Antibody Fv design against the repressor NsrR

The target is the HTH-type transcriptional repressor NsrR from Mycobacteroides franklinii: MQLTRFTDLGLRIVMRLAVEGPNAQLHTGDLAAQLCVSYTHATKVVARLSEIGAIESARGRHGGVCITRDGLDRRVGSLARKLERGDEVIDCDGDPPCPLRQSCRLRDALHSAQEAFFTHLDQWTVAEIARPAMERK

The starting Fv, numbered sequentially along each chain: VH: QVQLKESGPGLVAPSQSLSITCTVSGFSLTDFEVHWVRQPPGKGLEWLGVIYRYGTTFYNSALMSRVSISKDNSKSQVFLKMKSLQTDDTAMYYCARLSSSSKNPASKEGYWGQGTSVTVSS VL: QAVVTQESALTTSPGETVTLTCRSSTGAVTTRNYANWVQEKPDHLFTGLIGGTSSRNPGVPARFSGSLIGDKAALTITGAQTEDEAIYFCALSNPTSTVFGGGTKLTVL

Predicted structure:
């Protein structure tokens, strides 16, 4: 399974802020430059991370952002699930119904595999993953 | 009702290790962080460290090489371990729930254990 | 390493209003520092009064209030009582640490 670019960037932003330390504030433009993404893309991801509660900002998208207590203690799988939005792409019970309803066992198997991926990531918090880099600073 | 209660050895010989258990009731360790704090005789409070809901720990930088905090959520217990004790580690030791940034209003409420006395002496 | 500073001692009288302060060496105290106020009475009895800067614990008398005043956290006792004679500690936090002040001995005469 491959994470979306949105989720990859969200995880990288949180890790970058965790490594900088609890008092660091980084501007969204600096994050965008360091991670080689557009400012527009970075602002959307920052907004989502703030909505989740993993980071906070003093003055909206032009102010600095910093890591929160919840962000440091957040399980990595939980963060990844929220960034991936978790909704099904295929709606077998929608209107009209999915034509492969009898084969929804494949859908269930894929959901189970996806959940196993996130559950494996849940064995670490953000701080636990970031700690070797935090200690080298 | 929220309660925290410390249980420790009382007397420890120099160079030995300390283990203190904090037993909590009235809340779940999956919902709140727990701090360890000590007070040497006649002195103020010294923060030792914290364990967060999902197991992340941070320690007082002056002590971090000697201090370890862990927990067992199913037993409602938090553990403090310190190694290489010396006489200046003599103190009252407390576990406490201090305020957090959680949206849960109860997370702003501070609660302290009664403390346990630890004396480091030959 | 942050240093948290409190008045070492204050004297007041019953019925008076007194304000204790809590200052950080690293800058202005804000709500992001989650100021906690704790009362110590004999023998080593600690009671949480205020958390999250201004939230009073259940059962704490209404005369105790917490706030930010200028760059400091503050504990105000409006109408001090003789039983309020105690040592008051503040604690300031960031996501990775908590630091206690030296405590203020409040005398009520």
């Amino acid at each position: 399974m491959q994470l979306t670019r949105f989720t990859d960037l969200g995880l990288r932003i949180v890790m970058r802020l965790a490594v900088e330390g609890p008092n660091a504030q980084l501007h969204t433009g600096d994050l965008a430059a360091q991670l080689c993404v557009s400012y527009t893309h970075a602002t959307k991801v920052v907004a989502r991370l703030s909505e989740i509660g993993a980071i906070e900002s003093a003055r909206g998208r032009h102010g600095g952002v910093c890591i929160t207590r919840d962000g440091l203690d957040r399980r990595v799988g939980s963060l990844a699930r929220k960034l991936e939005r978790g909704d099904e792409v295929i709606d077998c019970d929608g209107d009209p119904p999915c034509p492969l309803r009898q084969s929804c066992r494949l859908r269930d198997a894929l959901h189970s595999a996806q959940e196993a991926f996130f559950t494996h990531l849940d064995q670490w918090t953000v701080a636990e993953i970031a700690r070797p880099a935090m200690e080298r600073k | 009702q929220v309660q925290l209660k410390e249980s420790g050895p009382g007397l420890v010989a120099p160079s030995q290790s300390l283990s203190i258990t904090c037993t909590v009731s009235g809340f779940s360790l999956t919902d709140f962080e727990v701090h360890w704090v000590r007070q040497p005789p006649g002195k103020g409070l010294e923060w030792l460290g914290v364990i967060y809901r999902y197991g992340t720990t941070f320690y007082n930088s002056a002590l971090m090489s000697r201090v370890s905090i862990s927990k067992d959520n199913s037993k409602s217990q938090v553990f403090l371990k310190m190694k290489s004790l010396q006489t200046d580690d003599t103190a009252m030791y407390y576990c406490a729930r201090l305020s957090s940034s959680s949206k849960n209003p109860a997370s702003k409420e501070g609660y302290w254990g009664q403390g346990t006395s630890v004396t480091v002496s030959s | 390493q942050a240093v948290v500073t409190q008045e070492s001692a204050l004297t007041t009288s019953p019925g008076e209003t007194v304000t204790l302060t809590c200052r950080s060496s690293t800058g202005a105290v804000t709500t992001r520092n989650y100021a906690n106020w704790v009362q110590e009475k004999p023998d080593h009895l600690f009671t949480g009064l205020i958390g999250g800067t201004s939230s009073r614990n259940p059962g704490v008398p209404a005369r105790f209030s917490g706030s930010l005043i200028g760059d400091k956290a503050a504990l105000t006792i409006t109408g001090a009582q003789t039983e309020d004679e105690a040592i008051y500690f503040c604690a300031l936090s960031n996501p990775t640490s908590t630091v206690f002040g030296g405590g203020t001995k409040l005398t009520v005469l």

None of these binders has been made or tested, so every structure and outcome is a prediction.

The first round puts serine in place of VH Tyr54, which rests against the target's Asp73 and Arg75 and hydrogen bonds to Asp73 through its backbone. By the model, the variant is less likely to bind, and the starting design remains the baseline. Serine keeps the backbone bond and adds a side-chain bond to Asp73, but the ring's packing is gone, and VH Arg53 and Thr56 lose their backbone bonds to Asp73. New polar contacts elsewhere apparently do not make up for loosening this loop, CDR-H2.

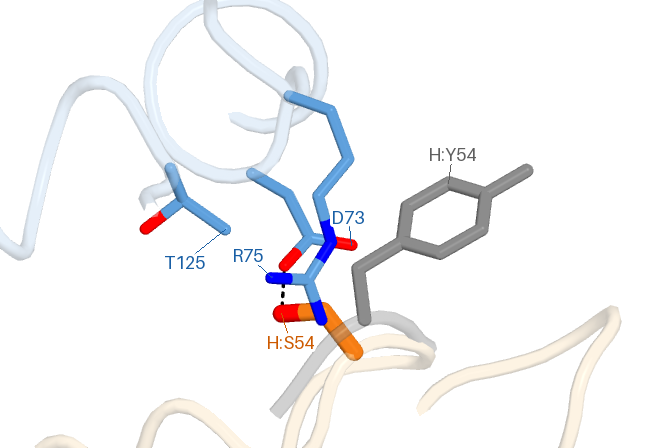
Serine in place of VH Tyr54 near target Asp73, Arg75 and Thr125, with the old side chain gray, the new one orange and the target's residues blue. In every panel, a dashed line is a polar contact in that particular model; a bond that most other predictions lack is treated as absent in the text.

Next comes tryptophan in place of VH Thr56, a residue that sits against the target's Asp73 and hydrogen bonds to both Asp73 and Thr125. Predicted binding becomes far less likely, and the swap is dropped. The model cannot place this variant on the target with confidence, so there are no new contacts to read. A large indole probably does not fit where a small hydroxyl-bearing side chain did.

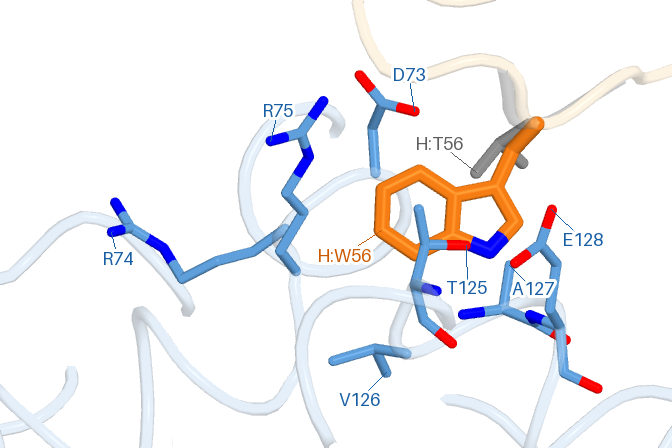
Tryptophan in place of VH Thr56, laid onto the earlier design's pose, with target Asp73 to Arg75 and Thr125 to Glu128.

The third round tries aspartate in place of VH Tyr52, whose ring lies against the target's Asp73. This variant is far less likely to bind, by the model, and tyrosine stays. Again no reliable pose emerges. A plausible cause is repulsion from a new carboxylate set beside that of Asp73.

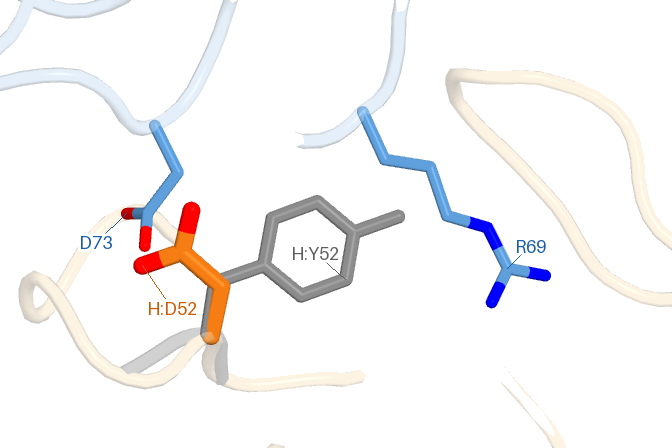
Aspartate in place of VH Tyr52, laid onto the earlier design's pose, with target Arg69 and Asp73.

In CDR-H3, aspartate goes in place of VH Ser101, which only grazes the target's Arg69. The model finds binding more likely, and this design becomes the baseline. Aspartate also only grazes Arg69, while VH Ser100 gains a hydrogen bond to that arginine and VH Ser99 and VL Ser93 lose theirs. A negative charge near Arg69 may help, but the contacts do not clearly explain the gain.

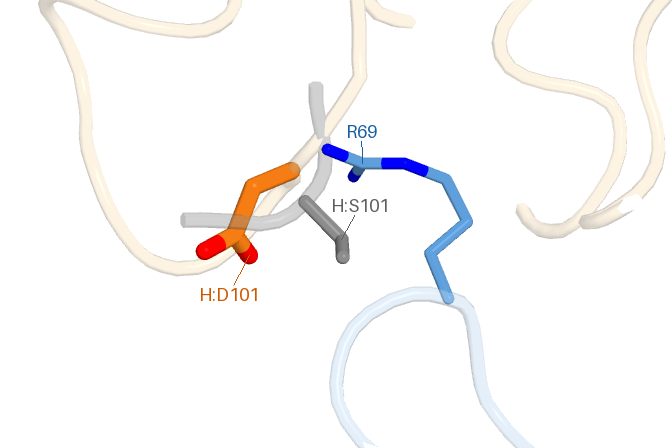
Aspartate in place of VH Ser101, with target Arg69.

Round five makes two swaps, glycine in place of VH Tyr52 and serine in place of VL Asn94. In the baseline the tyrosine leans on the target's Arg69 and Asp73, and the asparagine on its Pro22. Together they make the design more likely to bind, by the model, and both are carried forward. Gly52 has little contact with Asp73, while Ser94 bonds to Arg69 through its backbone. VH Val50 now reaches Arg69 and VH Tyr54 reaches Arg74, though VH Arg53 comes close to the like charge of Arg74 and a few other contacts disappear. Removing the ring may let the Fv settle differently around Arg69, but neither swap can be credited alone.

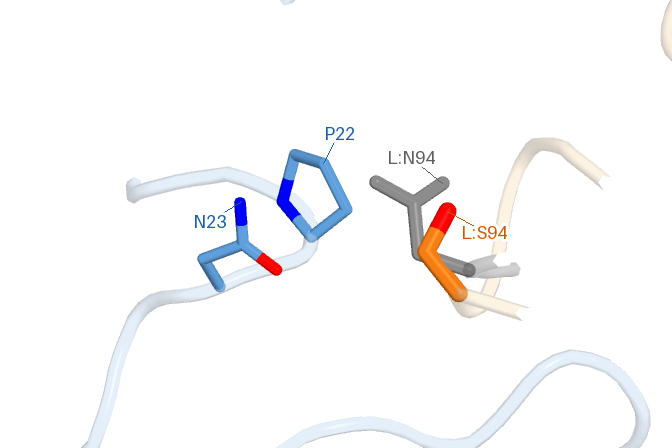
Serine in place of VL Asn94, with target Pro22 and Asn23.

Leucine is then tried in place of VH Asp101, which by now lies against the target's Thr68 and Arg69 and hydrogen bonds to the backbone of Arg69 and Asp70. The modelled chance of binding falls, so aspartate is kept. Leucine touches only Thr68. Its hydrocarbon side chain cannot hydrogen bond to the target's backbone, which is the likely cost.

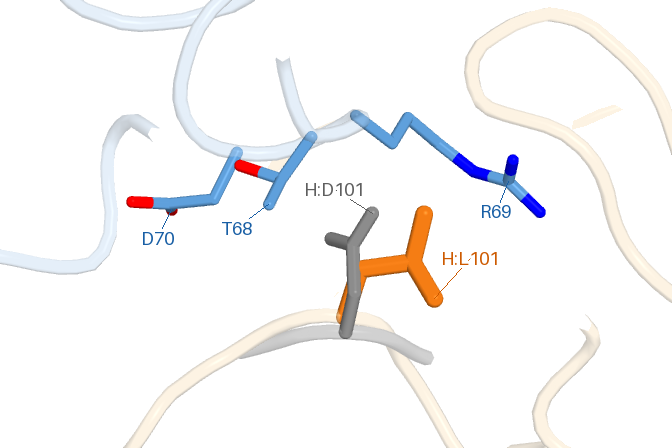
Leucine in place of VH Asp101, with target Thr68, Arg69 and Asp70.

The seventh round places arginine in place of VL Ser94, whose contact is a backbone hydrogen bond to the target's Arg69. By the model, the variant is about as likely to bind, and the baseline stands. Arginine preserves that bond and adds one to the target's Asn23, while VH Val50 and VL Pro95 lose some packing. Since the Arg69 bond uses the main chain, this position can probably accept quite different side chains.

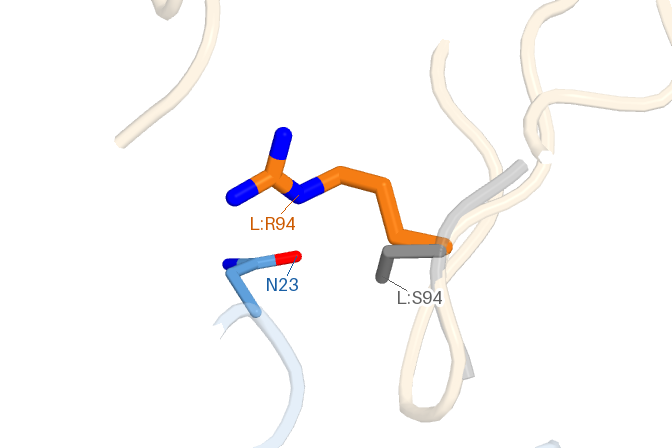
Arginine in place of VL Ser94, with target Asn23.

Another pair follows, proline in place of VH Gly52 and asparagine in place of VL Ser93. The glycine only brushes the target's Asp73, and the serine its Arg69. The predicted likelihood of binding hardly moves, and neither swap is adopted. Proline fits against Arg69 and Asp73, while asparagine stays at the fringe of Arg69. Position 52 seems to tolerate a compact, uncharged residue, although the two swaps could be offsetting each other.

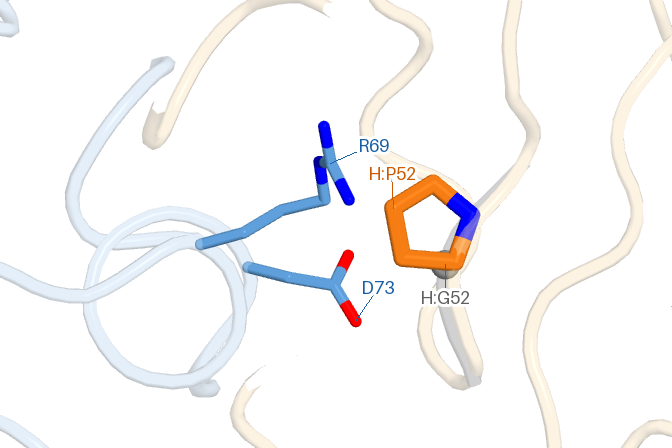
Proline in place of VH Gly52, with target Arg69 and Asp73.

Round nine puts isoleucine in place of VL Pro95, which nestles against the target's Pro22, Ile67 and Thr68. The model rates this design far less likely to bind, and proline is retained. Isoleucine still touches Pro22 and Thr68 and also reaches Arg69, but VL Ser97 and Thr98 both lose their hydrogen bonds to Arg69. Proline restricts the backbone, and it probably holds CDR-L3 in the shape that presents those residues to the arginine.

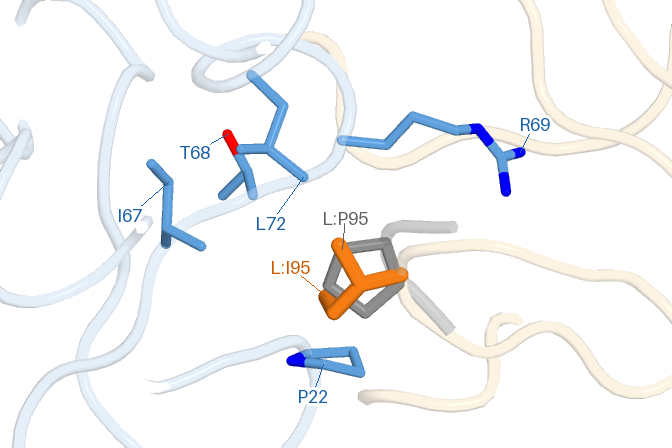
Isoleucine in place of VL Pro95, with target Pro22, Ile67, Thr68, Arg69 and Leu72.

Serine in place of VH Tyr54 is tried again on the current baseline, where the tyrosine lies along the target's Asp73, Arg74 and Arg75 and makes backbone hydrogen bonds to Asp73 and Arg75. This time the design is more likely to bind, by the model, and it becomes the baseline. Serine keeps both bonds, still sits against both residues, and adds a side-chain bond to the backbone of Asp73. Unlike in the first round, VH Arg53 and Thr56 keep their backbone bonds. The intervening swaps, perhaps the nearby Gly52 in particular, may have seated the loop so that it no longer needs the ring.

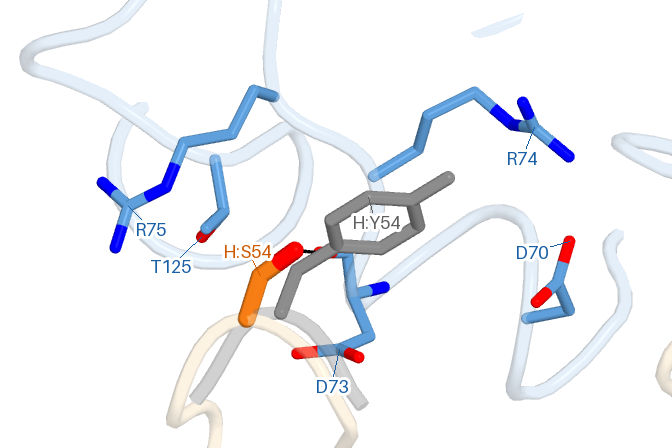
Serine in place of VH Tyr54, with target Asp70, Asp73, Arg74, Arg75 and Thr125.

In CDR-H1, aspartate goes in place of VH Glu33, which forms a salt bridge with the target's Arg69. Binding is predicted to be less likely, so glutamate stays. The salt bridge is lost, and the new carboxylate lies near the target's Asp73. Aspartate is one methylene shorter, which appears to be enough to trade attraction for repulsion.

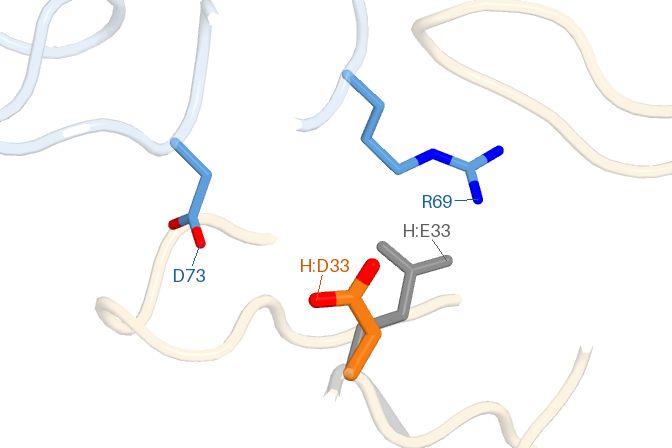
Aspartate in place of VH Glu33, with target Arg69 and Asp73.

Round twelve tries tryptophan in place of VL Ser93, which has only glancing contact with the target's Arg69. The variant comes out far less likely to bind in the model and is set aside. Tryptophan does lie against Arg69, and VL Pro95 gains a backbone bond to it. However, VL Thr98 loses its bond to Arg69, VH Asp101 loses its bond to Asp70, and VL Tyr34 no longer rests on Glu56. Asparagine was tolerated here as part of a pair, so the indole's bulk probably disturbs the surrounding network.

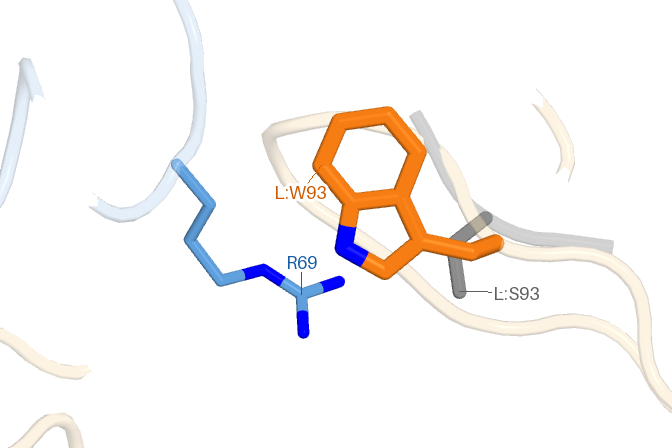
Tryptophan in place of VL Ser93, with target Arg69.

Back in CDR-H2, serine goes in place of VH Gly55 and leucine in place of VH Thr56. Both old residues make backbone bonds to the target's Asp73, and the threonine's hydroxyl also bonds to Asp73 and Thr125. By the model, the pair leaves the design less likely to bind, and the baseline is unchanged. Ser55 loses the backbone bond. Leu56 keeps its own and touches Leu72, Asp73 and Ala127, but has no hydroxyl, and VH Phe58 loses contact with Leu72. Added hydrophobic contact seems a poor exchange for the hydrogen bonds, though the blame cannot be divided between the swaps.

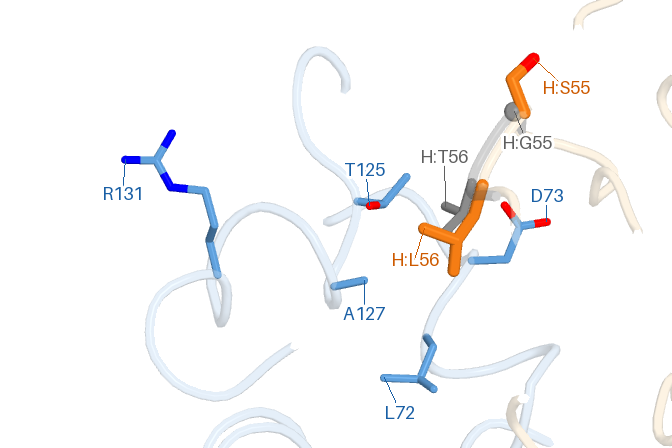
Leucine in place of VH Thr56 and serine in place of VH Gly55, with target Leu72, Asp73, Thr125, Ala127 and Arg131.

Round fourteen restores serine in place of VH Asp101, which contacts the target's Thr68 and Arg69 and bonds to the backbone of Arg69 and Asp70. The model sees about the same likelihood of binding, and aspartate remains. Serine keeps the Thr68 contact and the Asp70 bond, while VL Pro95 gains a backbone bond to Arg69. Taken with the leucine result, this suggests that hydrogen bonding matters more than charge at this stage, even though aspartate helped earlier.

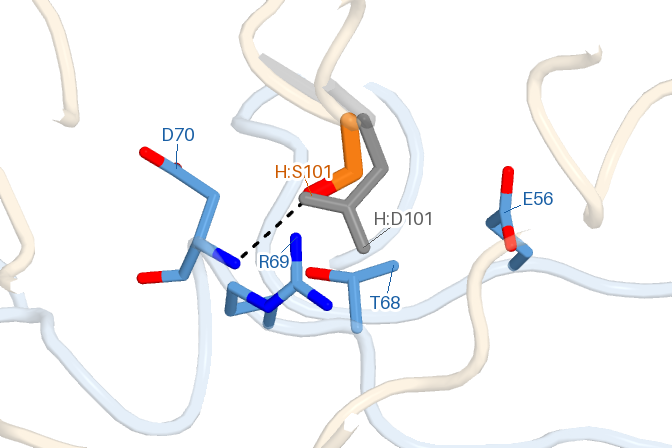
Serine in place of VH Asp101, with target Glu56, Thr68, Arg69 and Asp70.

The best design is the baseline from round ten, carrying VH Gly52, Ser54 and Asp101 and VL Ser94. By the model, it is far more likely to bind than the starting Fv, and its interface is predicted with confidence.

Its sequence is: VH: QVQLKESGPGLVAPSQSLSITCTVSGFSLTDFEVHWVRQPPGKGLEWLGVIGRSGTTFYNSALMSRVSISKDNSKSQVFLKMKSLQTDDTAMYYCARLSSDSKNPASKEGYWGQGTSVTVSS VL: QAVVTQESALTTSPGETVTLTCRSSTGAVTTRNYANWVQEKPDHLFTGLIGGTSSRNPGVPARFSGSLIGDKAALTITGAQTEDEAIYFCALSSPTSTVFGGGTKLTVL

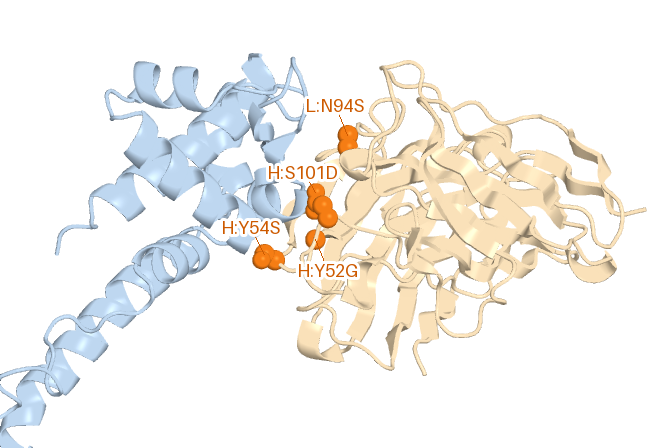
The final complex, with the target pale blue, the binder pale orange and the side chains that differ from the start as orange spheres.

The predictions favor a binder built around the target's Arg69 and Asp73. Arg69 is best served by an acid with the reach of VH Glu33, packing from VH Val50 and Phe58, and hydrogen bonds from VL Ser94, Ser97 and Thr98, with proline kept at VL 95. Asp73 suits a close-fitting CDR-H2, with backbone bonds from VH 53 through 56, glycine at 55 and threonine at 56. Small residues at VH 52 and 54 work, though serine at 54 helps only in the later background. VH 101 should be small and polar, able to bond to the backbone of Asp70. Salt bridges from VH Arg53 to Asp70 and VL Arg32 to Glu56 persist in the final model but were never varied.

The predictions argue against acids close to Asp73, tryptophan at VH 56 or VL 93, and hydrophobic swaps that cost hydrogen bonds. They also suggest retrying a rejected swap once its neighbors have changed.